Researcher: The binder covers a mostly β-stranded surface of an HTH LytTR-type domain-containing protein from Polaribacter, where charged side chains surround a hydrophobic patch.

The target is: MLIVNDKLLRLKSEKINRIKEDEITLYSENKKENITIHINKLIYITIDGNYASFFIETGNGIKELILRNTLSNILKQIKNYPFIFRCHKSYIINSLFFDKITGNARGYSLKSNRIENKIPVSRSLHKVDLEKLLQK

The starting minibinder is: ELARVRVRIREVEARRIPPGKPYRFVYARARYRDPETGEEHDVLLKIRFEAGKPPRLARAIMQIGSESLEVEADVDLQ

The predicted pose of the binder on its target:
């Protein structure tokens, strides 16, 4: 039936377009492992020793994926996205998920309604810089 | 279904929690063999150690082809 074929073609086209849009593949330092994520669903990345944790919004909550790599190497692959920002030696954020600044000049943190924890900010960043980051 | 794996963690590294921290994470690798297909997959285990508590599994991430998936795992921790 032509109607069935038209539906299948639309579904394939929508899937193909969705897969290409904002999808990136990131590799471990030794390149033996990788993850594929939608960058616009990434909330933040944190480092623990040699392991980077990626926290990703899904339809059912937040998923964690892990790569053995450094934040510096990871940032080189994703800094071309204007909403990706390394706010701290141990954190990279997607600024689109964060809407509140808390703390004071001794230490600022960023809050998001999507996560329970606060993200610390490097002491070298002033409140004005943080406000500009979150406006976009 | 859940992947079942056994992991032996080196005791010295597992017992060292830096001063001032309530816990630390230790990362271990395991292989899981699918009993139905025989395929083997790398699994990265994130294990939480707290002073005075037994270690517990915090996350398990299985590599399947080009994808990484969070999975539930039954892990024997030492």

How do they meet?

Modeller: Every structure and binding effect here is computed, not measured. Binder Tyr27 and Leu44 cover target Tyr51 and Ile66, while binder Arg29 pairs with target Glu33, and binder Lys46 and Arg59 with target Glu64. Each candidate is compared with the incumbent, the best design so far.

Researcher: What happens with the binder mutations p.Lys46Asn/p.Ile61Leu?

Modeller: The candidate ranks far lower and cannot be placed reliably. Lys46, on strand 3, bridges to target Glu64 and lies against Ile66; Ile61, on strand 4, covers target Leu65 and Ile66. Short, neutral asparagine cannot form that salt bridge, though leucine may also contribute.

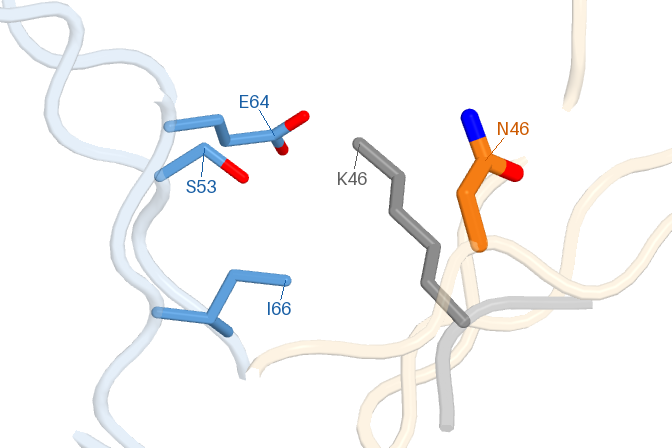
p.Lys46Asn overlaid on the earlier pose by target Ser53, Glu64 and Ile66, with the old side chain gray, the new orange and target residues blue. These views use one predicted model apiece and draw its polar contacts as dashes; the text goes by what most predictions agree on, which may be fewer bonds.

Researcher: And p.Lys46Leu/p.Glu70Asp?

Modeller: It underperforms badly in silico, again without a trustworthy pose. Leucine offers hydrophobic bulk but no charge for target Glu64. Glu70, on strand 5, only grazes the target, so losing lysine is the likelier cause.

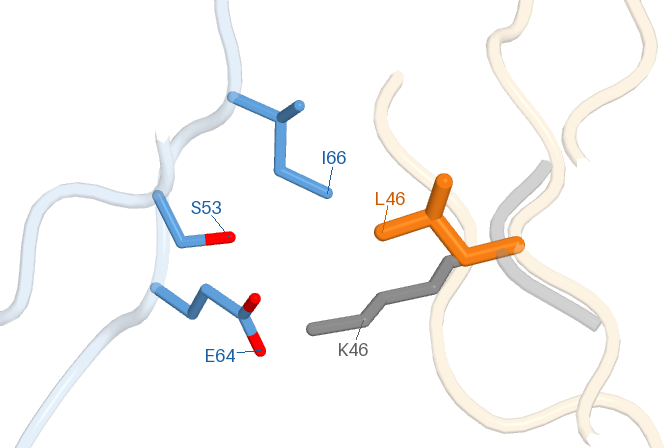
p.Lys46Leu overlaid on the earlier pose by target Ser53, Glu64 and Ile66.

Researcher: What about p.Ile17Arg/p.Glu72Ile?

Modeller: This is predicted to bind much more tightly and becomes the incumbent. Neither loop position 17 nor position 72 on strand 5 keeps a contact, before or after. The binder repositions and its Glu13 gains a hydrogen bond to target Asn50, suggesting an indirect effect.

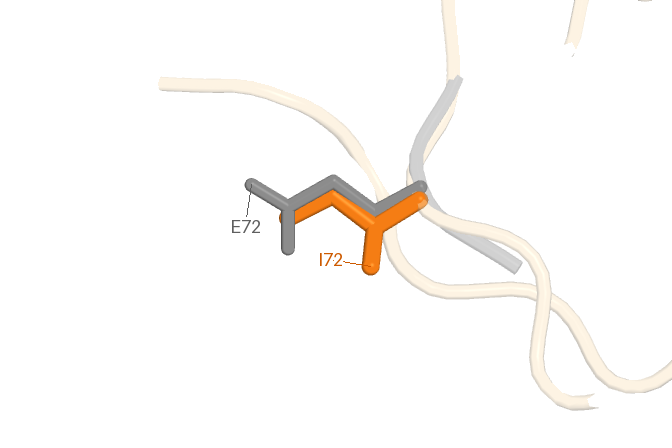
p.Glu72Ile, with the old binder overlaid on the new pose and no target residue nearby.

Researcher: How does p.Ile64Asn/p.Ser66Thr fare?

Modeller: It ranks far lower. Ile64, on strand 4, rests against target Leu8; polar asparagine merely brushes target Asn34. Loop residue 66 trades its hydrogen bond to target Lys15 for contact with Ile16 and a backbone bond to Lys63. The binder moves, and new hydrophobic contacts apparently cannot offset Tyr27 leaving target Ile66 and Gln63 leaving target Asn34.

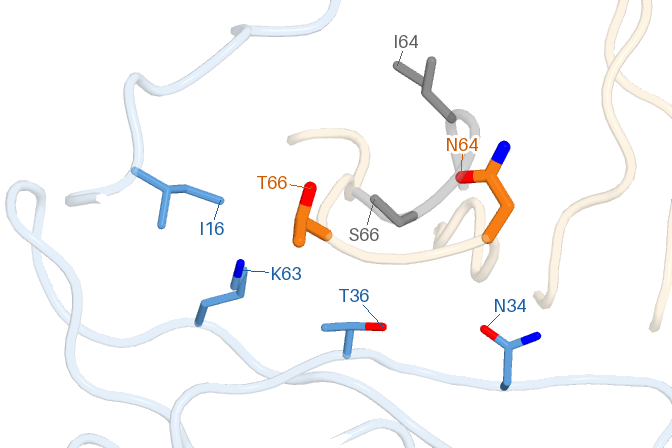
p.Ser66Thr/p.Ile64Asn by target Ile16, Asn34, Thr36 and Lys63, with the old binder overlaid.

Researcher: And p.Ala3Arg/p.Arg59Pro?

Modeller: By the model, it is much less likely to bind. Arg59, on strand 4, pairs with target Glu64 and touches Ile66; proline hardly reaches Glu64 and suits strands poorly, which may explain the different docking. Loop position 3 loses only a glancing contact with target Lys7.

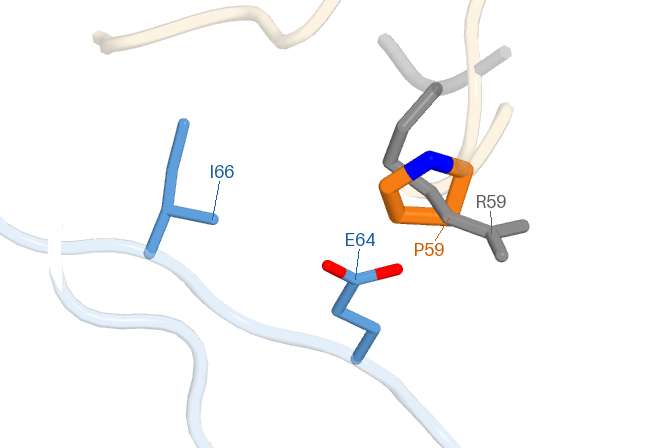
p.Arg59Pro beside target Glu64 and Ile66.

Researcher: What does p.Tyr32Trp/p.Leu69Val do?

Modeller: Predicted binding is much weaker. Position 32, on strand 2, stays off the interface. On strand 5, shorter valine loses leucine's contact with target Leu11, and binder Gln63 loses its bond to the target's Asn34 backbone. Either mutation could be responsible.

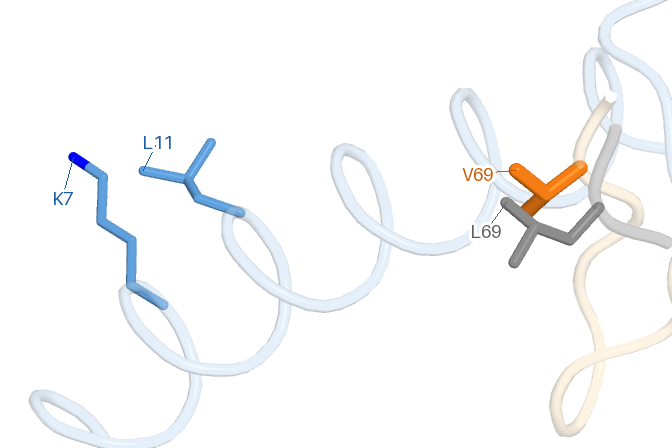
p.Leu69Val beside target Lys7 and Leu11.

Researcher: And p.Leu2Glu/p.Ser68Gln?

Modeller: It ranks about level, so the incumbent stays. On strand 5, Ser68 bonds to the target's Asn34 backbone; glutamine instead lies against target Ile35 and Leu65 and hydrogen-bonds with Lys63 and Ile66. Loop position 2 leaves target Lys7, and as the binder moves, Tyr27 and Lys46 leave target Ile66. Gains and losses seem to cancel.

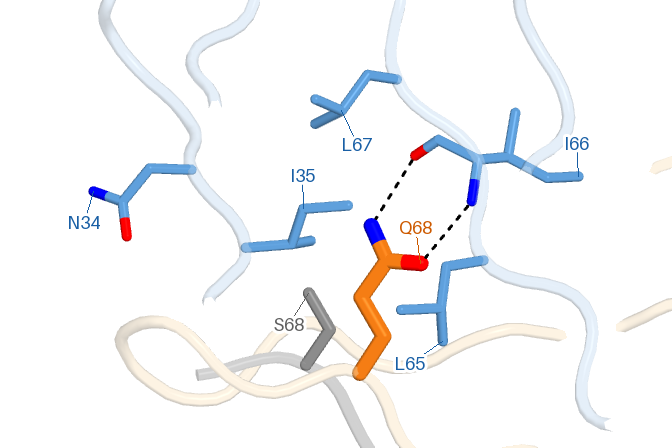
p.Ser68Gln among target Asn34, Ile35, Leu65, Ile66 and Leu67.

Researcher: How about p.Tyr27Asn/p.Arg29Tyr, both on strand 2?

Modeller: The pair underperforms heavily in silico. Tyr27 hydrogen-bonds to target Asp48 and covers Tyr51 and Ile66; smaller asparagine keeps only Tyr51. Tyrosine at 29 touches target Arg68 and hydrogen-bonds to Glu33, but forfeits the salt bridge. The shifted binder also loses its bridges from Glu13 to target Arg68 and Arg59 to target Glu64.

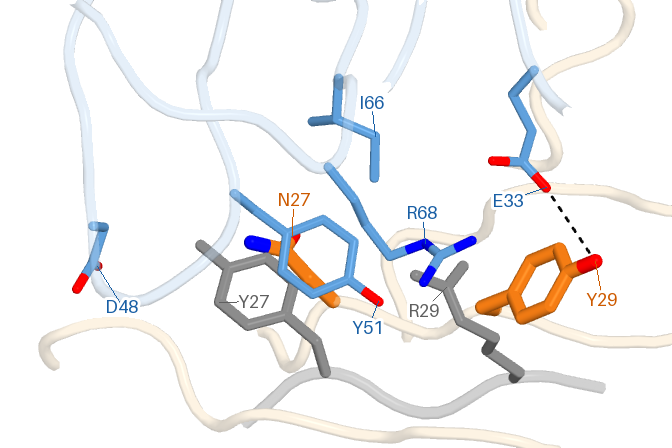
p.Arg29Tyr/p.Tyr27Asn among target Glu33, Asp48, Tyr51, Ile66 and Arg68.

Researcher: And p.Leu2Met/p.Arg29Phe/p.Ser66Gly?

Modeller: This ranks far lower, with no dependable pose. Phenylalanine cannot reproduce arginine's bridge to target Glu33 or its hydrogen bond to Tyr51, and glycine lacks serine's hydroxyl for target Lys15. Leu2 only skims the target, so the other mutations look more suspect.

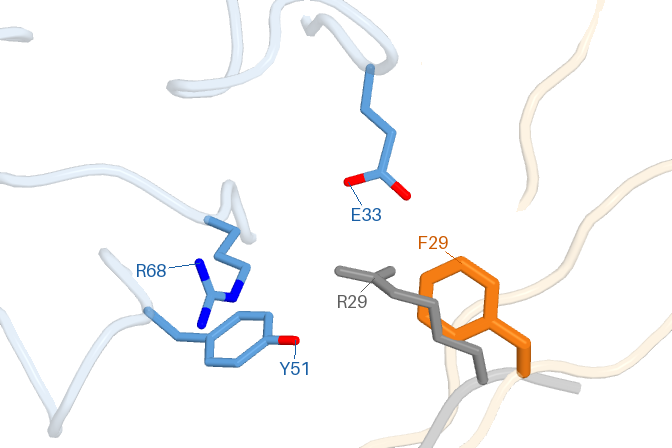
p.Arg29Phe overlaid on the earlier pose by target Glu33, Tyr51 and Arg68.

Researcher: What about p.Glu1Gln/p.Arg15Glu?

Modeller: It is predicted to bind far more weakly, and its placement is uncertain. Arg15, on strand 1, pairs with target Asp48, which would probably repel glutamate. Glu1 bonds to target Lys7 through its backbone, which glutamine retains.

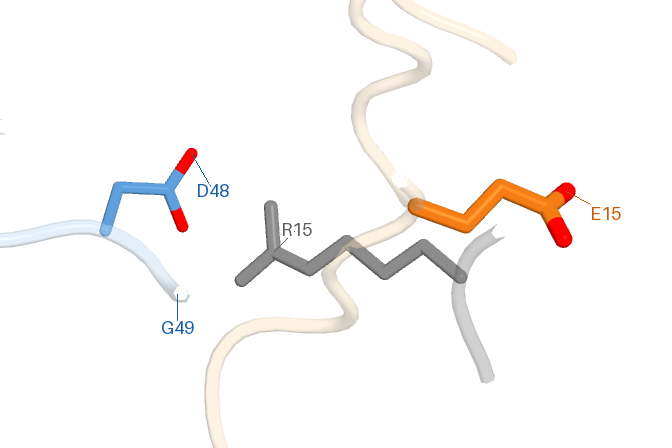
p.Arg15Glu overlaid on the earlier pose by target Asp48 and Gly49.

Researcher: And p.Ala3Pro/p.Ala30Gly?

Modeller: The candidate outperforms the incumbent in silico and replaces it. Neither loop Pro3 nor Gly30 on strand 2 holds the target. The binder resettles: Ala14 meets target Tyr51 and Arg16 bridges to target Asp48, while Glu13 and Leu44 lose packing against Tyr51. Altered backbone flexibility might underlie this.

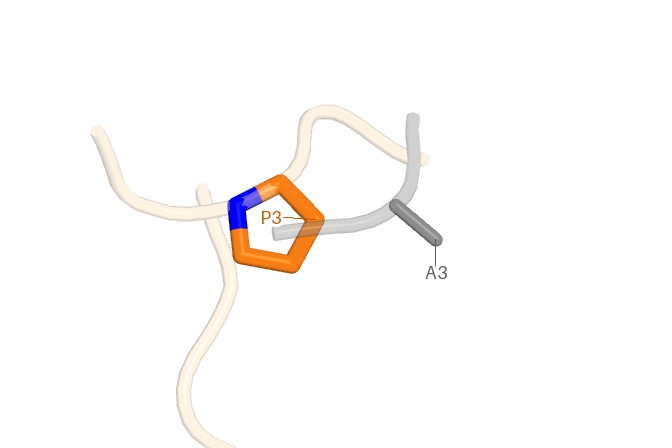
p.Ala3Pro, with the old binder overlaid on the new pose and no target residue nearby.

Researcher: How does p.Phe25His/p.Arg29Tyr/p.Lys46Ala compare?

Modeller: It is far less likely to bind, by the model. Position 25, on strand 2, loses a faint contact with target Asp48. Tyrosine and alanine abandon the bridges to target Glu33 and Glu64, along with lysine's contacts to Ser53 and Ile66. Removing these charges plausibly explains the binder's displacement.

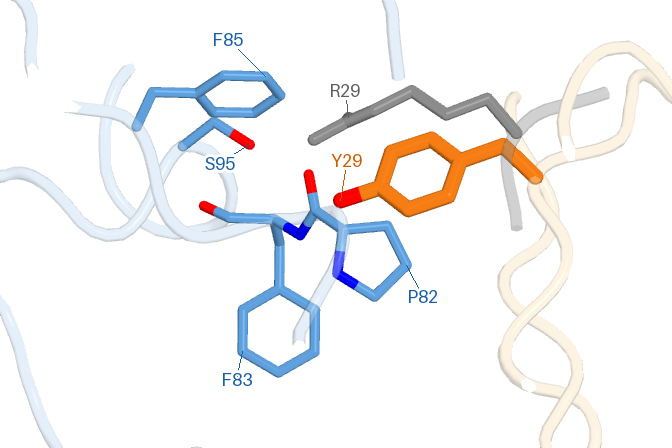
p.Arg29Tyr near target Pro82, Phe83, Phe85 and Ser95, with the old binder overlaid.

Researcher: And p.Phe25Ile/p.Ala58Pro/p.Ile61Val?

Modeller: This ranks higher and is carried forward. Ile25 still skims target Asp48, loop Pro58 stays clear, and Val61 keeps isoleucine's contact with target Ile66. The contacts do not explain the gain, though β-branched residues suit strands and proline can stiffen a loop.

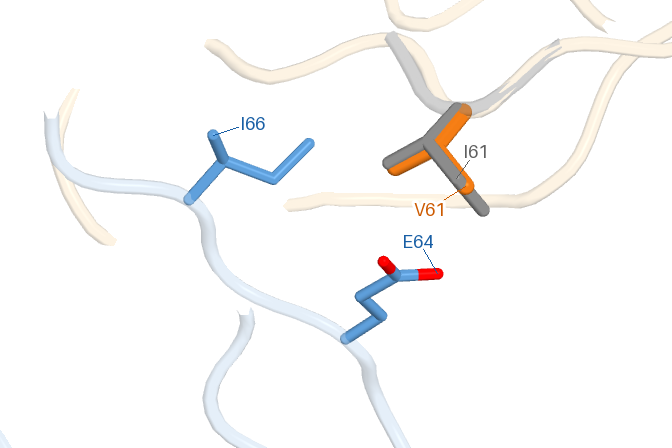
p.Ile61Val by target Glu64 and Ile66, with the old binder overlaid.

Researcher: What happens with p.Pro3Leu/p.Ser68Pro?

Modeller: Binding is predicted to weaken sharply. Position 3 remains off the interface. Ser68 now hydrogen-bonds to the target's Glu64 backbone; proline, unable to donate such a bond, simply leans on Lys63 and Leu65. Despite gains elsewhere, binder Ala14 leaves target Tyr51 and binder Glu67 leaves target Lys63.

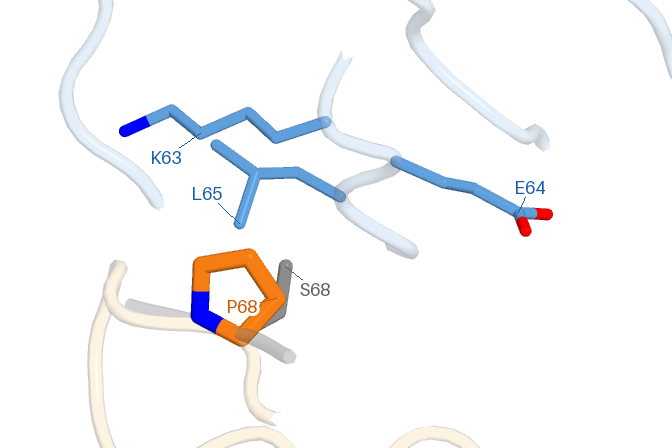
p.Ser68Pro beside target Lys63, Glu64 and Leu65.

Researcher: And p.Glu36Phe/p.Ser68Gln?

Modeller: It ranks far lower. Loop position 36 makes no lasting contact either way. Gln68 touches target Leu65 but, unlike before, finds no replacement hydrogen bonds, and the same Ala14 and Glu67 contacts vanish. Glutamine's effect may depend on the pose, or phenylalanine may be costly.

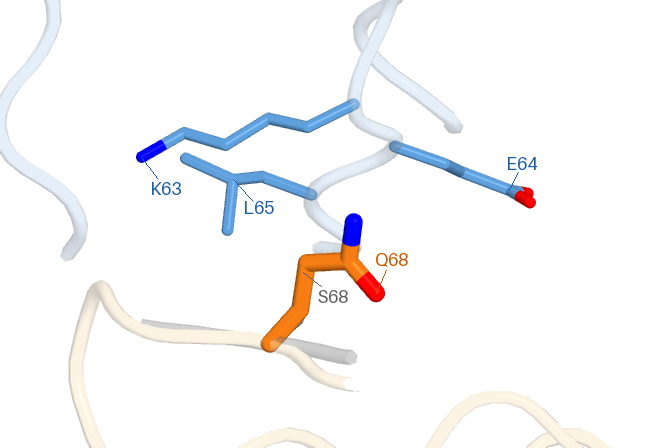
p.Ser68Gln beside target Lys63, Glu64 and Leu65.

Researcher: What about p.Pro3Gly/p.Ile64Leu/p.Ser68Ile?

Modeller: In silico it underperforms by a wide margin. Gly3 stays clear and Leu64 just brushes target Leu8. Ile68 presses against target Glu64 and Leu65 without serine's hydrogen bond. The binder slides, and its Ser66 loses the target's Thr36 backbone. Packing alone seems a poor substitute at 68.

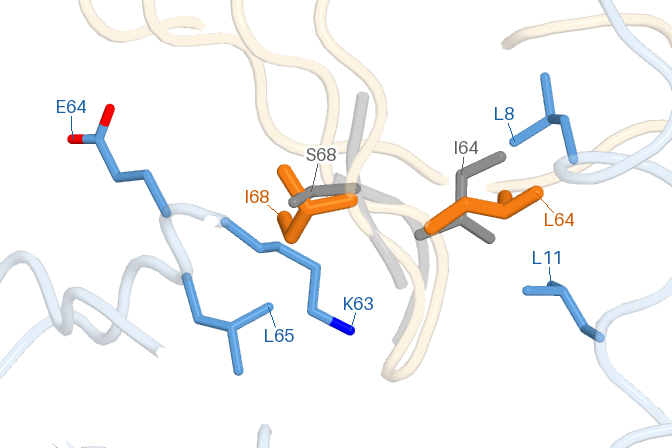
p.Ser68Ile/p.Ile64Leu among target Leu8, Leu11, Lys63, Glu64 and Leu65.

Researcher: And p.Glu36Met/p.Glu67Met?

Modeller: Predicted binding is essentially unchanged, and the incumbent stays. Met36 is off the interface. On strand 5, Met67 gives up the bridge to target Lys63 and only grazes Leu65, so that bridge appears dispensable.

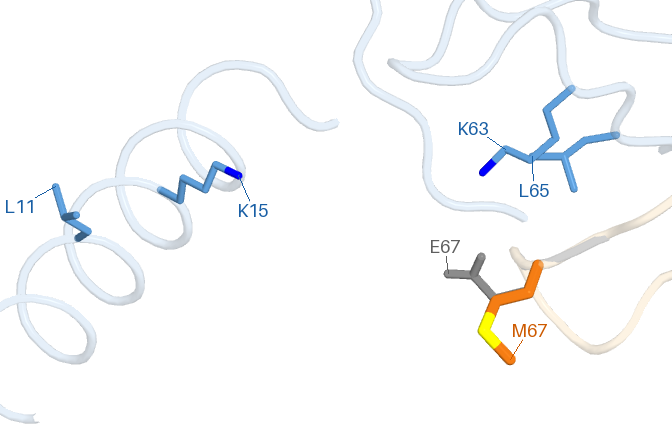
p.Glu67Met among target Leu11, Lys15, Lys63 and Leu65.

Researcher: Which design is best overall?

Modeller: The one carrying p.Ala3Pro/p.Ile17Arg/p.Phe25Ile/p.Ala30Gly/p.Ala58Pro/p.Ile61Val/p.Glu72Ile, which ranks far above the start and has a confidently predicted interface.

Its sequence is: ELPRVRVRIREVEARRRPPGKPYRIVYARGRYRDPETGEEHDVLLKIRFEAGKPPRLPRAVMQIGSESLEVIADVDLQ

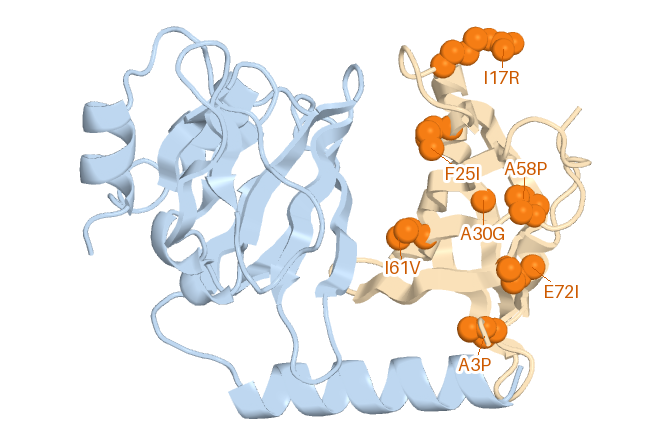
The final complex, with the target pale blue, the binder pale orange and changed side chains as orange spheres.

Researcher: What does this target want from a binder?

Modeller: The predictions favor positive side chains facing its acids: binder Arg29 at target Glu33, Lys46 at Glu64 and Arg16 at Asp48. Binder Tyr27 offers a ring and hydroxyl to target Tyr51 and Asp48, with binder Glu13 and Ala14 also meeting Tyr51. Hydrophobic binder Leu44 and Val61 cover target Ile66. Polar binder Gln63, Ser66 and Ser68 hydrogen-bond to the target backbone at Ile66, Thr36 and Glu64 respectively.

They disfavor neutral residues at binder 29 and 46, an acid at 15, a small residue at 27, proline at 59, and trading the hydrogen bond at 68 for packing. The gains come mostly from mutations outside the interface that leave these anchors in place. Because every candidate combines mutations, each single-residue preference remains an inference.